Side-chain replacements in an antibody Fv directed at the RimO TRAM domain

The target was the TRAM domain of ribosomal protein uS12 methylthiotransferase RimO from Pasteurella multocida.

Target sequence: QQKVGKVFTVLVDEVDEEGIIARSIADAPEIDGVVYIDNPNRVAVKAGQFIEVKITRADAYDLYASLIN

Starting Fv, numbered sequentially along each chain: VH: QVQLVQSGGGVVQPRRSLRLSCAASGFTFSDYDMHWVRQAPGKGLEWVAVIWDDGEKKYYADSVKGRFTVSRDNSKNTLYLQMNSLRAEDTSVYYCARDLEDTVGGRIPGFALDTWGQGTLVTVSS VL: QPVLTQPPSASGSPGQRVTISCSGSSSFLRYNEVNWYQQLPGTAPKLLIYSNNKRPSGVPDRFSGSKSGTSASLAISGLQSEDEAVYYCAATSRARLGVTVFGGGTKLTVL

Modelled complex:
């Protein structure tokens, strides 16, 4: 909740037509779960890539984010 | 009691516009994401659109993107669907639906639709 | 756009158990939760199961849901004539929060 609006670097696990699934990196231990990322402009992103995202919503376990252009 | 009451349907010609309304009562409307779902006669359910509780985000099915606009007025407890450039395939019963509110300390439920309006028929016919 | 596939029909006799399947891609179902809706003839759909296996208040425990791999399932035990309806599975994208897909629906006939 306090992370909404903040920018984090995350590691991409999966990319599909639904968006991007990522996890936190060791440098951001406060992100403990999965990061679900909207990719409406279909920016080219691959598994294993590091990307920056802005947090839009959170629940008890997971974060929801948008890509930073 | 939680209630969604719909209005604004009717018969319209192709390429014309129509605006649907969904009036909410019995709950704090501004705490809930809201959806539109449609059903063509004799067919299954098709999700149309979602709008977040604060109106910050909207998503649309590919079949309506660019033609339909979802909006809300939290001061009037009302959800809207503006339907432009209507086509015969848009003929459906249109339902508004309330998303299930996230529980304290729990996961977001994944947008389960726990309350539905009564449905409004839109017929697009030349 | 992701697709959820259901058999178009199912049937059972009163008192029996029937299951209705809902298939999707492994990645889509691995990350997204499945809901089930019941639509009785001439009525709006009703939420039956959410978050794969949870029942809203007022839904009898003879309705249950599960999800595994590429598949989700609705089970109805103690089948009753009033269970005759169309059942839809649905899933909402976590990455595109709020974007929902419905299966094609399964018409359940009680013999």
């Amino acid at each position: 909740q306090q992370k909404v609006g903040k920018v984090f670097t995350v590691l991409v696990d999966e990319v599909d037509e639904e968006g991007i699934i990522a996890r936190s990196i060791a440098d951001a231990p406060e992100i403990d779960g999965v990061v679900y990322i909207d990719n409406p402009n279909r920016v080219a992103v691959k598994a294993g890539q590091f990307i920056e995202v802005k947090i839009t919503r959170a629940d008890a376990y997971d974060l929801y984010a948008s890509l930073i252009n | 009691q939680v209630q969604l009451v719909q209005s604004g349907g009717g018969v319209v010609q192709p390429r014309r516009s129509l605006r649907l309304s969904c009036a909410a009562s019995g709950f704090t409307f501004s705490d809930y994401d809201m959806h539109w779902v449609r059903q063509a006669p004799g067919k299954g359910l098709e999700w149309v659109a979602v709008i977040w509780d604060d109106g910050e985000k909207k998503y649309y099915a590919d079949s309506v993107k660019g033609r339909f606009t979802v909006s809300r007025d939290n001061s009037k407890n009302t959800l809207y669907l503006q339907m432009n450039s209507l086509r015969a395939e848009d003929t459906s019963v249109y339902y508004c639906a309330r998303d299930l509110e996230d529980t304290v300390g729990g996961r977001i439920p994944g947008f389960a639709l726990d309350t539905w309006g009564q449905g409004t028929l839109v017929t697009v016919s030349s | 756009q992701p697709v959820l596939t259901q058999p178009p029909s199912a049937s059972g006799s009163p008192g029996q158990r029937v299951t209705i399947s809902c298939s999707g891609s492994s990645s889509f179902l691995r990350y997204n939760e499945v809901n089930w809706y019941q639509q009785l003839p001439g009525t709006a759909p009703k939420l039956l199961i959410y978050s794969n296996n949870k029942r809203p208040s007022g839904v009898p425990d003879r309705f249950s849901g599960s999800k595994s791999g590429t598949s989700a399932s609705l089970a109805i035990s103690g089948l009753q004539s009033e269970d005759e309806a169309v059942y839809y599975c649905a899933a909402t994208s976590r990455a595109r929060l709020g974007v929902t897909v419905f299966g094609g629906g399964t018409k359940l006939t009680v013999l």

All structures and binding changes described here were computed, not measured.

The first trial combined heavy p.Tyr59Asn with light p.Phe28Lys, p.Ala95Trp and p.Arg96Tyr. Tyr59 and the Ala95 backbone had hydrogen-bonded to target Asp38, while Phe28 and Arg96 lay against target Glu18. The variant scored below the starting design. It could not be placed reliably, and no single replacement could be blamed.

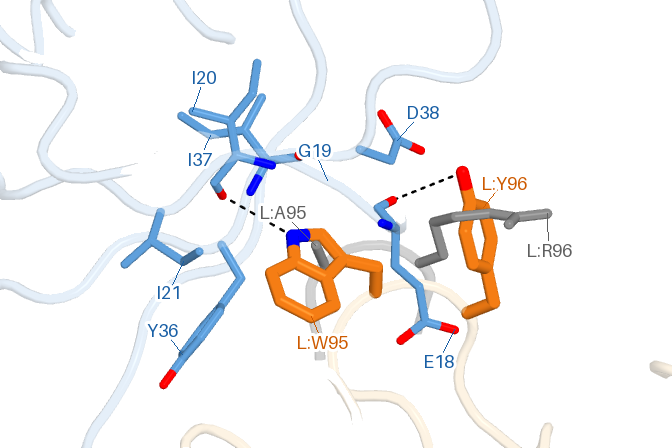
Light p.Ala95Trp and p.Arg96Tyr near target Glu18, Gly19 and Asp38, with old side chains gray, new ones orange and target residues blue. Throughout, dashed lines are the polar contacts of just the one model drawn; the text goes by what most predictions agree on, which may be fewer bonds.

Heavy p.Trp52Ile altered a CDR-H2 residue resting on target Thr56 and Arg57. It was predicted to impair binding, and the pose became uncertain. A branched aliphatic group probably could not replace the broad indole face.

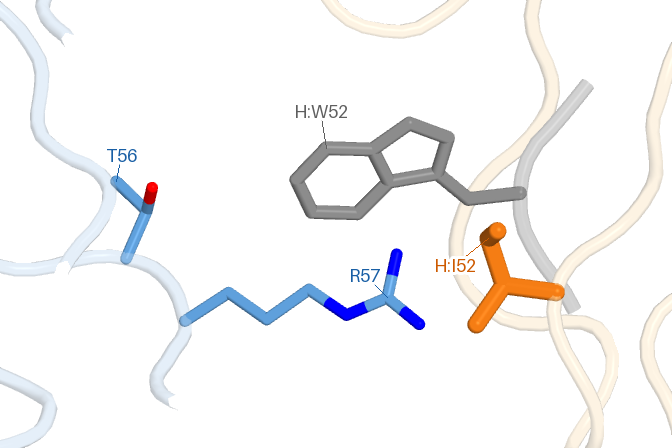
Heavy p.Trp52Ile beside target Thr56 and Arg57.

In CDR-H1, heavy p.Asp33His replaced a salt-bridge partner of target Arg57. The design ranked worse, with no dependable pose. Histidine, larger and mostly neutral, presumably complemented the arginine poorly.

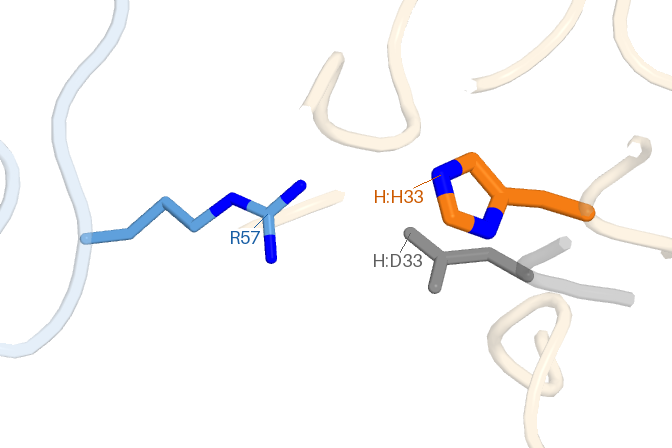
Heavy p.Asp33His beside target Arg57.

Next came light p.Arg30Tyr, p.Ala95His, p.Arg96Asn and p.Leu97Glu. Arg30 had paired with target Glu14, Ala95 had met Gly19 and Asp38, Arg96 had touched Glu18, and Leu97 had covered Arg57 and Tyr64. Predicted affinity fell and the orientation was unresolved. Losing two positive charges and adding a negative one may have suited this acidic surface badly.

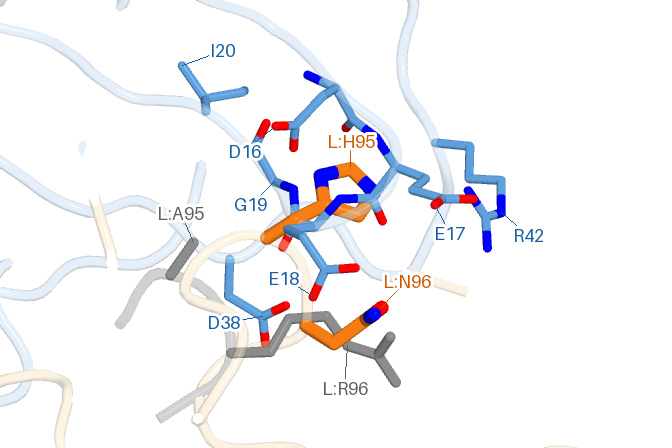
Light p.Ala95His and p.Arg96Asn, overlaid on the earlier pose, near target Glu18, Gly19 and Asp38.

Heavy p.Gly106Arg changed a CDR-H3 residue whose backbone hydrogen-bonded to that of target Ala60. The variant scored below the starting design and lacked a trustworthy pose. This close approach may require glycine's small size or flexibility.

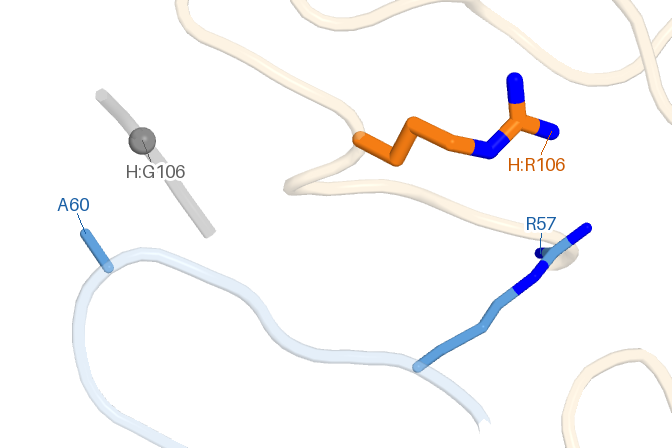
Heavy p.Gly106Arg, overlaid on the earlier pose, near target Arg57 and Ala60.

Its neighbor, replaced in heavy p.Gly105Ser, had no lasting contact with the target. The ranking was essentially unchanged. Serine made no contact either, and glycine was retained.

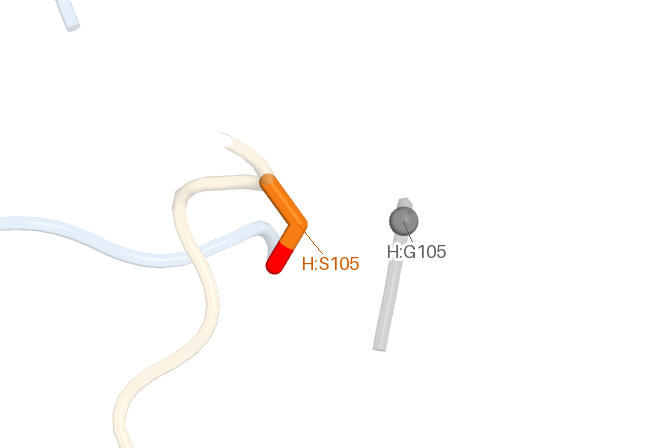
Heavy p.Gly105Ser, with the old binder overlaid on the new pose.

Heavy p.Asp99Phe altered another CDR-H3 residue that did not engage the target. The modelled interface improved, making this the best design so far. Phe99 also stayed clear of the target, so contacts did not explain the gain; an effect on loop shape was possible.

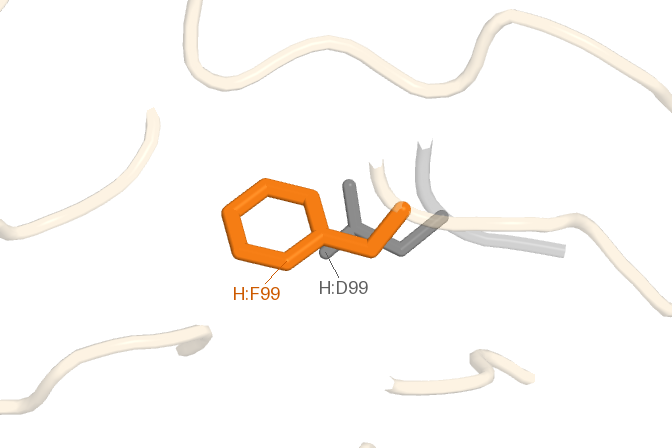
Heavy p.Asp99Phe, with no target residue close enough to draw.

On that background, heavy p.Glu101Phe removed a salt bridge to target Arg57. Predicted affinity rose, and the replacement was kept. Phe101 lay against target Arg57, Ala58, Asp59 and Tyr64, suggesting that broad packing outweighed one more ion pair with an arginine that already had acidic partners.

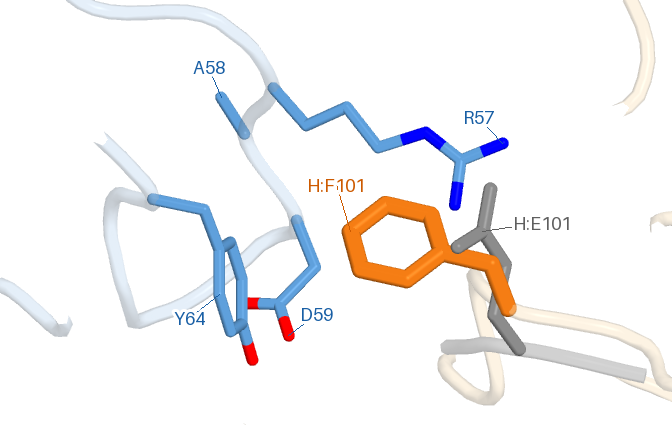
Heavy p.Glu101Phe among target Arg57, Ala58, Asp59 and Tyr64.

Light p.Arg30Ser, p.Tyr31Ser, p.Arg94Pro and p.Leu97Ile were then tried together. Arg30 and Tyr31 had bonded to target Glu14, with Tyr31 also covering Ile21 and Tyr36. Arg94 had touched Tyr36 and Tyr64, and Leu97 had touched Arg57 and Tyr64. The variant scored far below the best design so far, and its placement was unreliable. Shortening several large contact residues at once probably removed too much support.

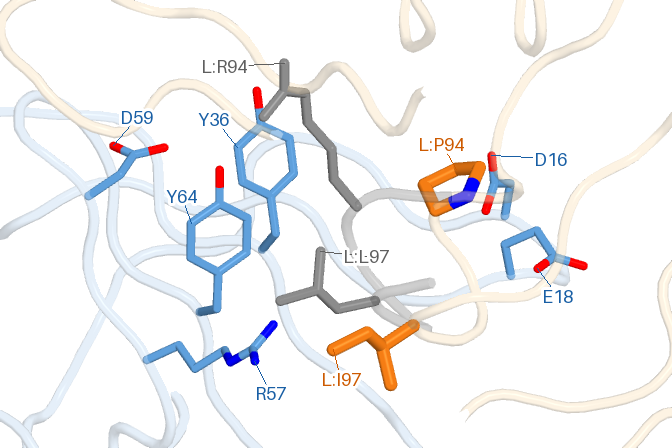
Light p.Arg94Pro and p.Leu97Ile, overlaid on the earlier pose, near target Tyr36, Arg57 and Tyr64.

Heavy p.Trp52Asn revisited the indole lying on target Thr56 and Arg57. The modelled interface deteriorated sharply, leaving no credible pose. With both isoleucine and asparagine faring poorly, the site appeared to need a large, flat side chain.

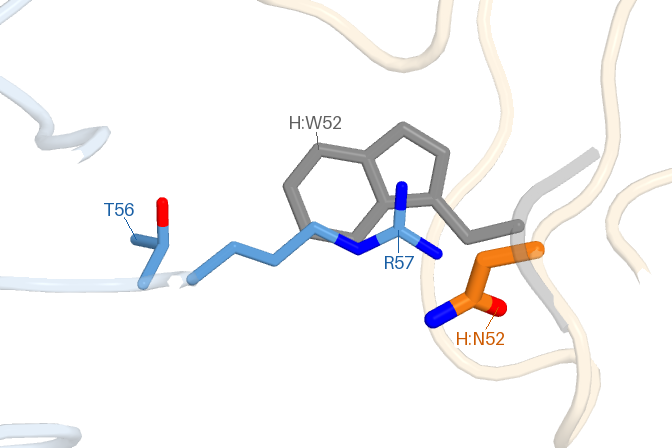
Heavy p.Trp52Asn, overlaid on the earlier pose, beside target Thr56 and Arg57.

The following trial joined heavy p.Asp31Ser, p.Lys57Tyr and p.Pro109Ile with light p.Ala95Arg. Asp31 and Pro109 had made no persistent contact, Lys57 had paired with target Asp38, and Ala95 had met Gly19 and the Asp38 backbone. The design ranked far better, and all four replacements were carried forward.

Light Arg95 kept the backbone bond, formed a salt bridge with target Asp16, and extended across Glu18 to Ile21, Tyr36 and Ile37. Heavy Tyr57 rested on target Thr56, while heavy Ser31 and Ile109 remained out of contact. The pose shifted: heavy Gly106 and Arg107 regained contacts with target Ala60, Tyr61 and Asp62, and heavy Phe101 kept only Arg57. Arginine's length and charge plausibly suited its acid-rimmed site, but its contribution was not isolated.

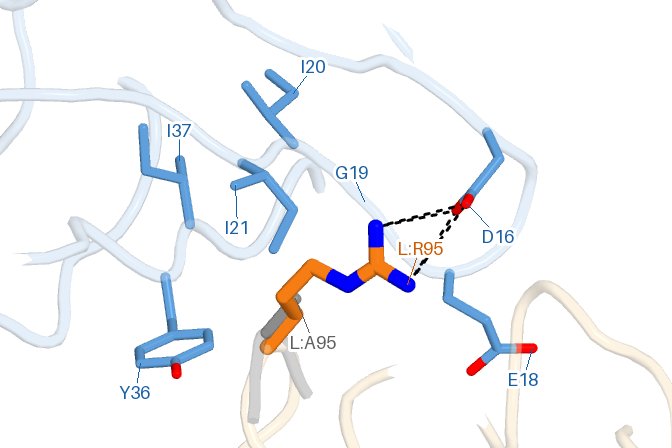
Light p.Ala95Arg among target Asp16, Glu18, Gly19, Ile20, Ile21, Tyr36 and Ile37.

Heavy p.Asp53Ile removed another salt bridge to target Arg57. Predicted affinity held level, and aspartate stayed. Ile53 only grazed the arginine, so this ion pair seemed dispensable, perhaps because heavy Asp33 remained.

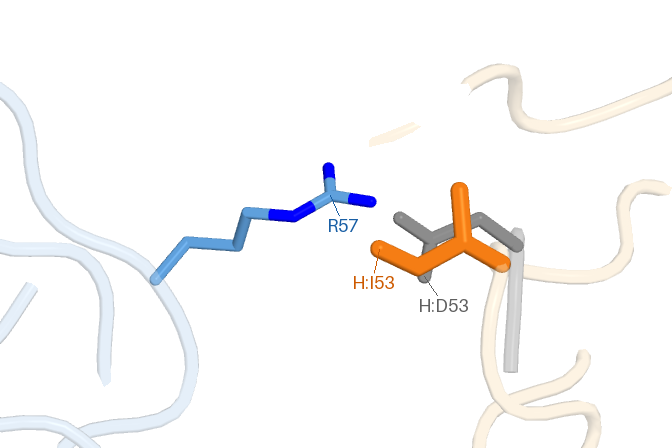
Heavy p.Asp53Ile beside target Arg57.

Heavy p.Asp33Thr, p.Asp53Tyr, p.Tyr57Val and p.Phe101Ser changed both aspartates paired with target Arg57, the tyrosine on Thr56 and the phenylalanine on Arg57. The combination was predicted to impair binding greatly. The first three positions lost contact, although Ser101 hydrogen-bonded to Arg57 and heavy Ile108 came to touch it. These contacts were probably poor substitutes for the combined charge pairing and aromatic cover.

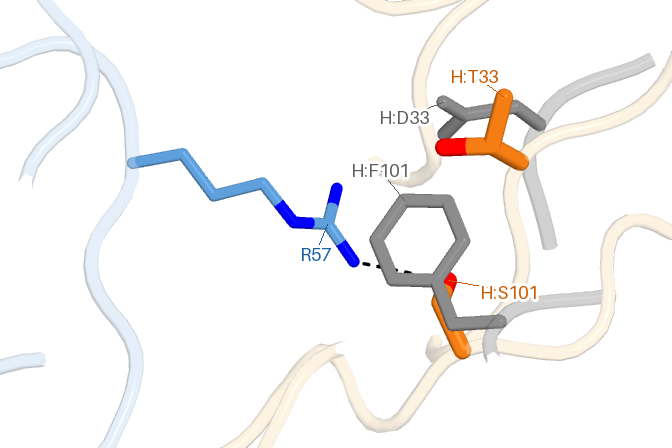
Heavy p.Phe101Ser and p.Asp33Thr around target Arg57.

Heavy p.Tyr57Glu was combined with light p.Phe28Tyr, p.Tyr31Trp and p.Ser93Leu. Tyr57 had touched target Thr56, Phe28 had rested on Glu18, Tyr31 had met Glu14 and Ile21, and Ser93 had brushed Glu18. The variant ranked far worse. Light Trp31 added contacts with target Val34 and Tyr36, and light Leu93, Asn32 and Arg95 engaged Glu18, which Tyr28 now scarcely reached. However, heavy Glu57 made no contact, heavy Tyr59 lost its hydrogen bond to target Asp38, and heavy Ile108 left Tyr64. Repulsion between the new glutamate and Asp38 may have contributed.

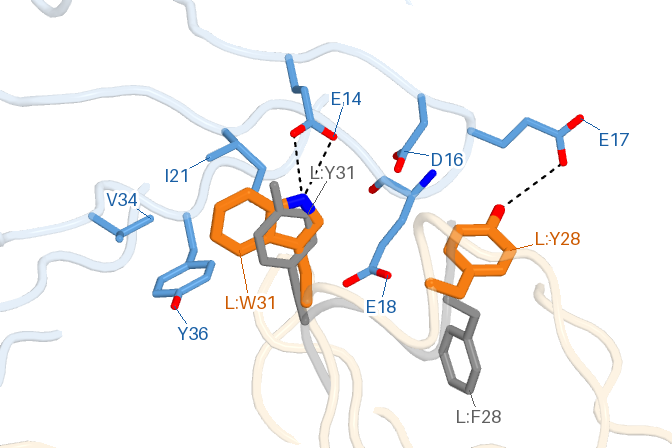
Light p.Tyr31Trp and p.Phe28Tyr near target Glu14, Glu18, Ile21, Val34 and Tyr36.

Light p.Tyr31Phe removed the hydroxyl from a CDR-L1 residue that hydrogen-bonded to target Glu14 and lay on Glu14 and Ile21. It scored about level with the best design so far, and tyrosine was retained. Phe31 touched only Ile21, suggesting that the hydrogen bond added little.

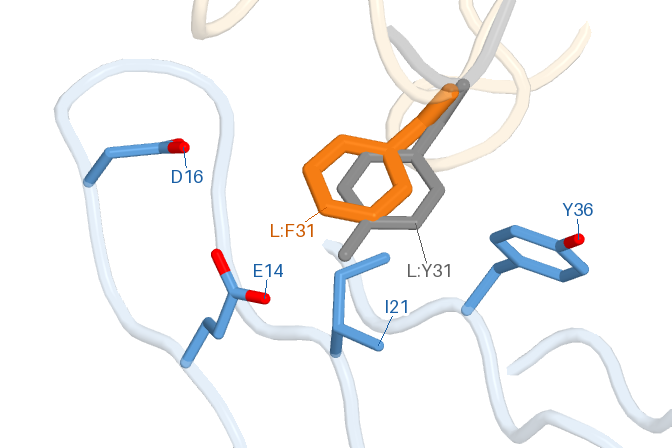
Light p.Tyr31Phe near target Glu14 and Ile21.

The best design overall carried heavy p.Asp31Ser, p.Lys57Tyr, p.Asp99Phe, p.Glu101Phe and p.Pro109Ile, together with light p.Ala95Arg. It ranked far better than the start, with a confidently modelled interface.

Final sequence: VH: QVQLVQSGGGVVQPRRSLRLSCAASGFTFSSYDMHWVRQAPGKGLEWVAVIWDDGEYKYYADSVKGRFTVSRDNSKNTLYLQMNSLRAEDTSVYYCARFLFDTVGGRIIGFALDTWGQGTLVTVSS VL: QPVLTQPPSASGSPGQRVTISCSGSSSFLRYNEVNWYQQLPGTAPKLLIYSNNKRPSGVPDRFSGSKSGTSASLAISGLQSEDEAVYYCAATSRRRLGVTVFGGGTKLTVL

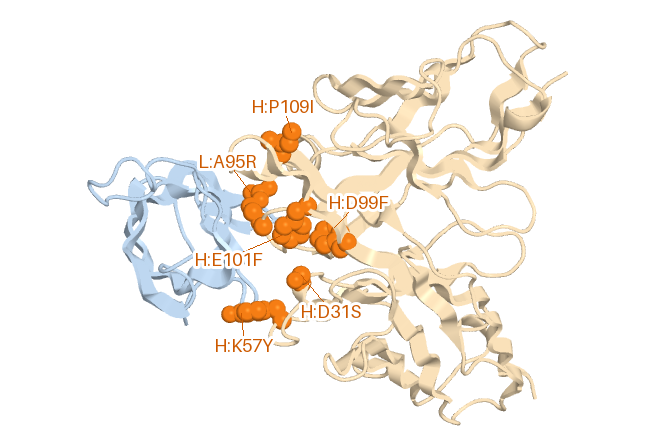
The final complex, with the target pale blue, the binder pale orange and the replaced side chains as orange spheres.

The predictions favored surrounding target Thr56 and Arg57 with an acid at heavy 33, tryptophan at heavy 52 and phenylalanine at heavy 101. They also favored glycine at heavy 106 against target Ala60, and phenylalanine over aspartate at the noncontacting heavy 99. On evidence from grouped replacements only, they preferred tyrosine at heavy 57, arginines at light 30 and 95 facing target Glu14 and Asp16, and light Arg94 and Leu97 over target Tyr64. The charge at heavy 53 and the hydroxyl at light 31 appeared optional. The changes to avoid were shrinking heavy Trp52, putting arginine at heavy 106, stripping target Arg57 of its partners, and probably making the binder more negative opposite the target's acidic residues.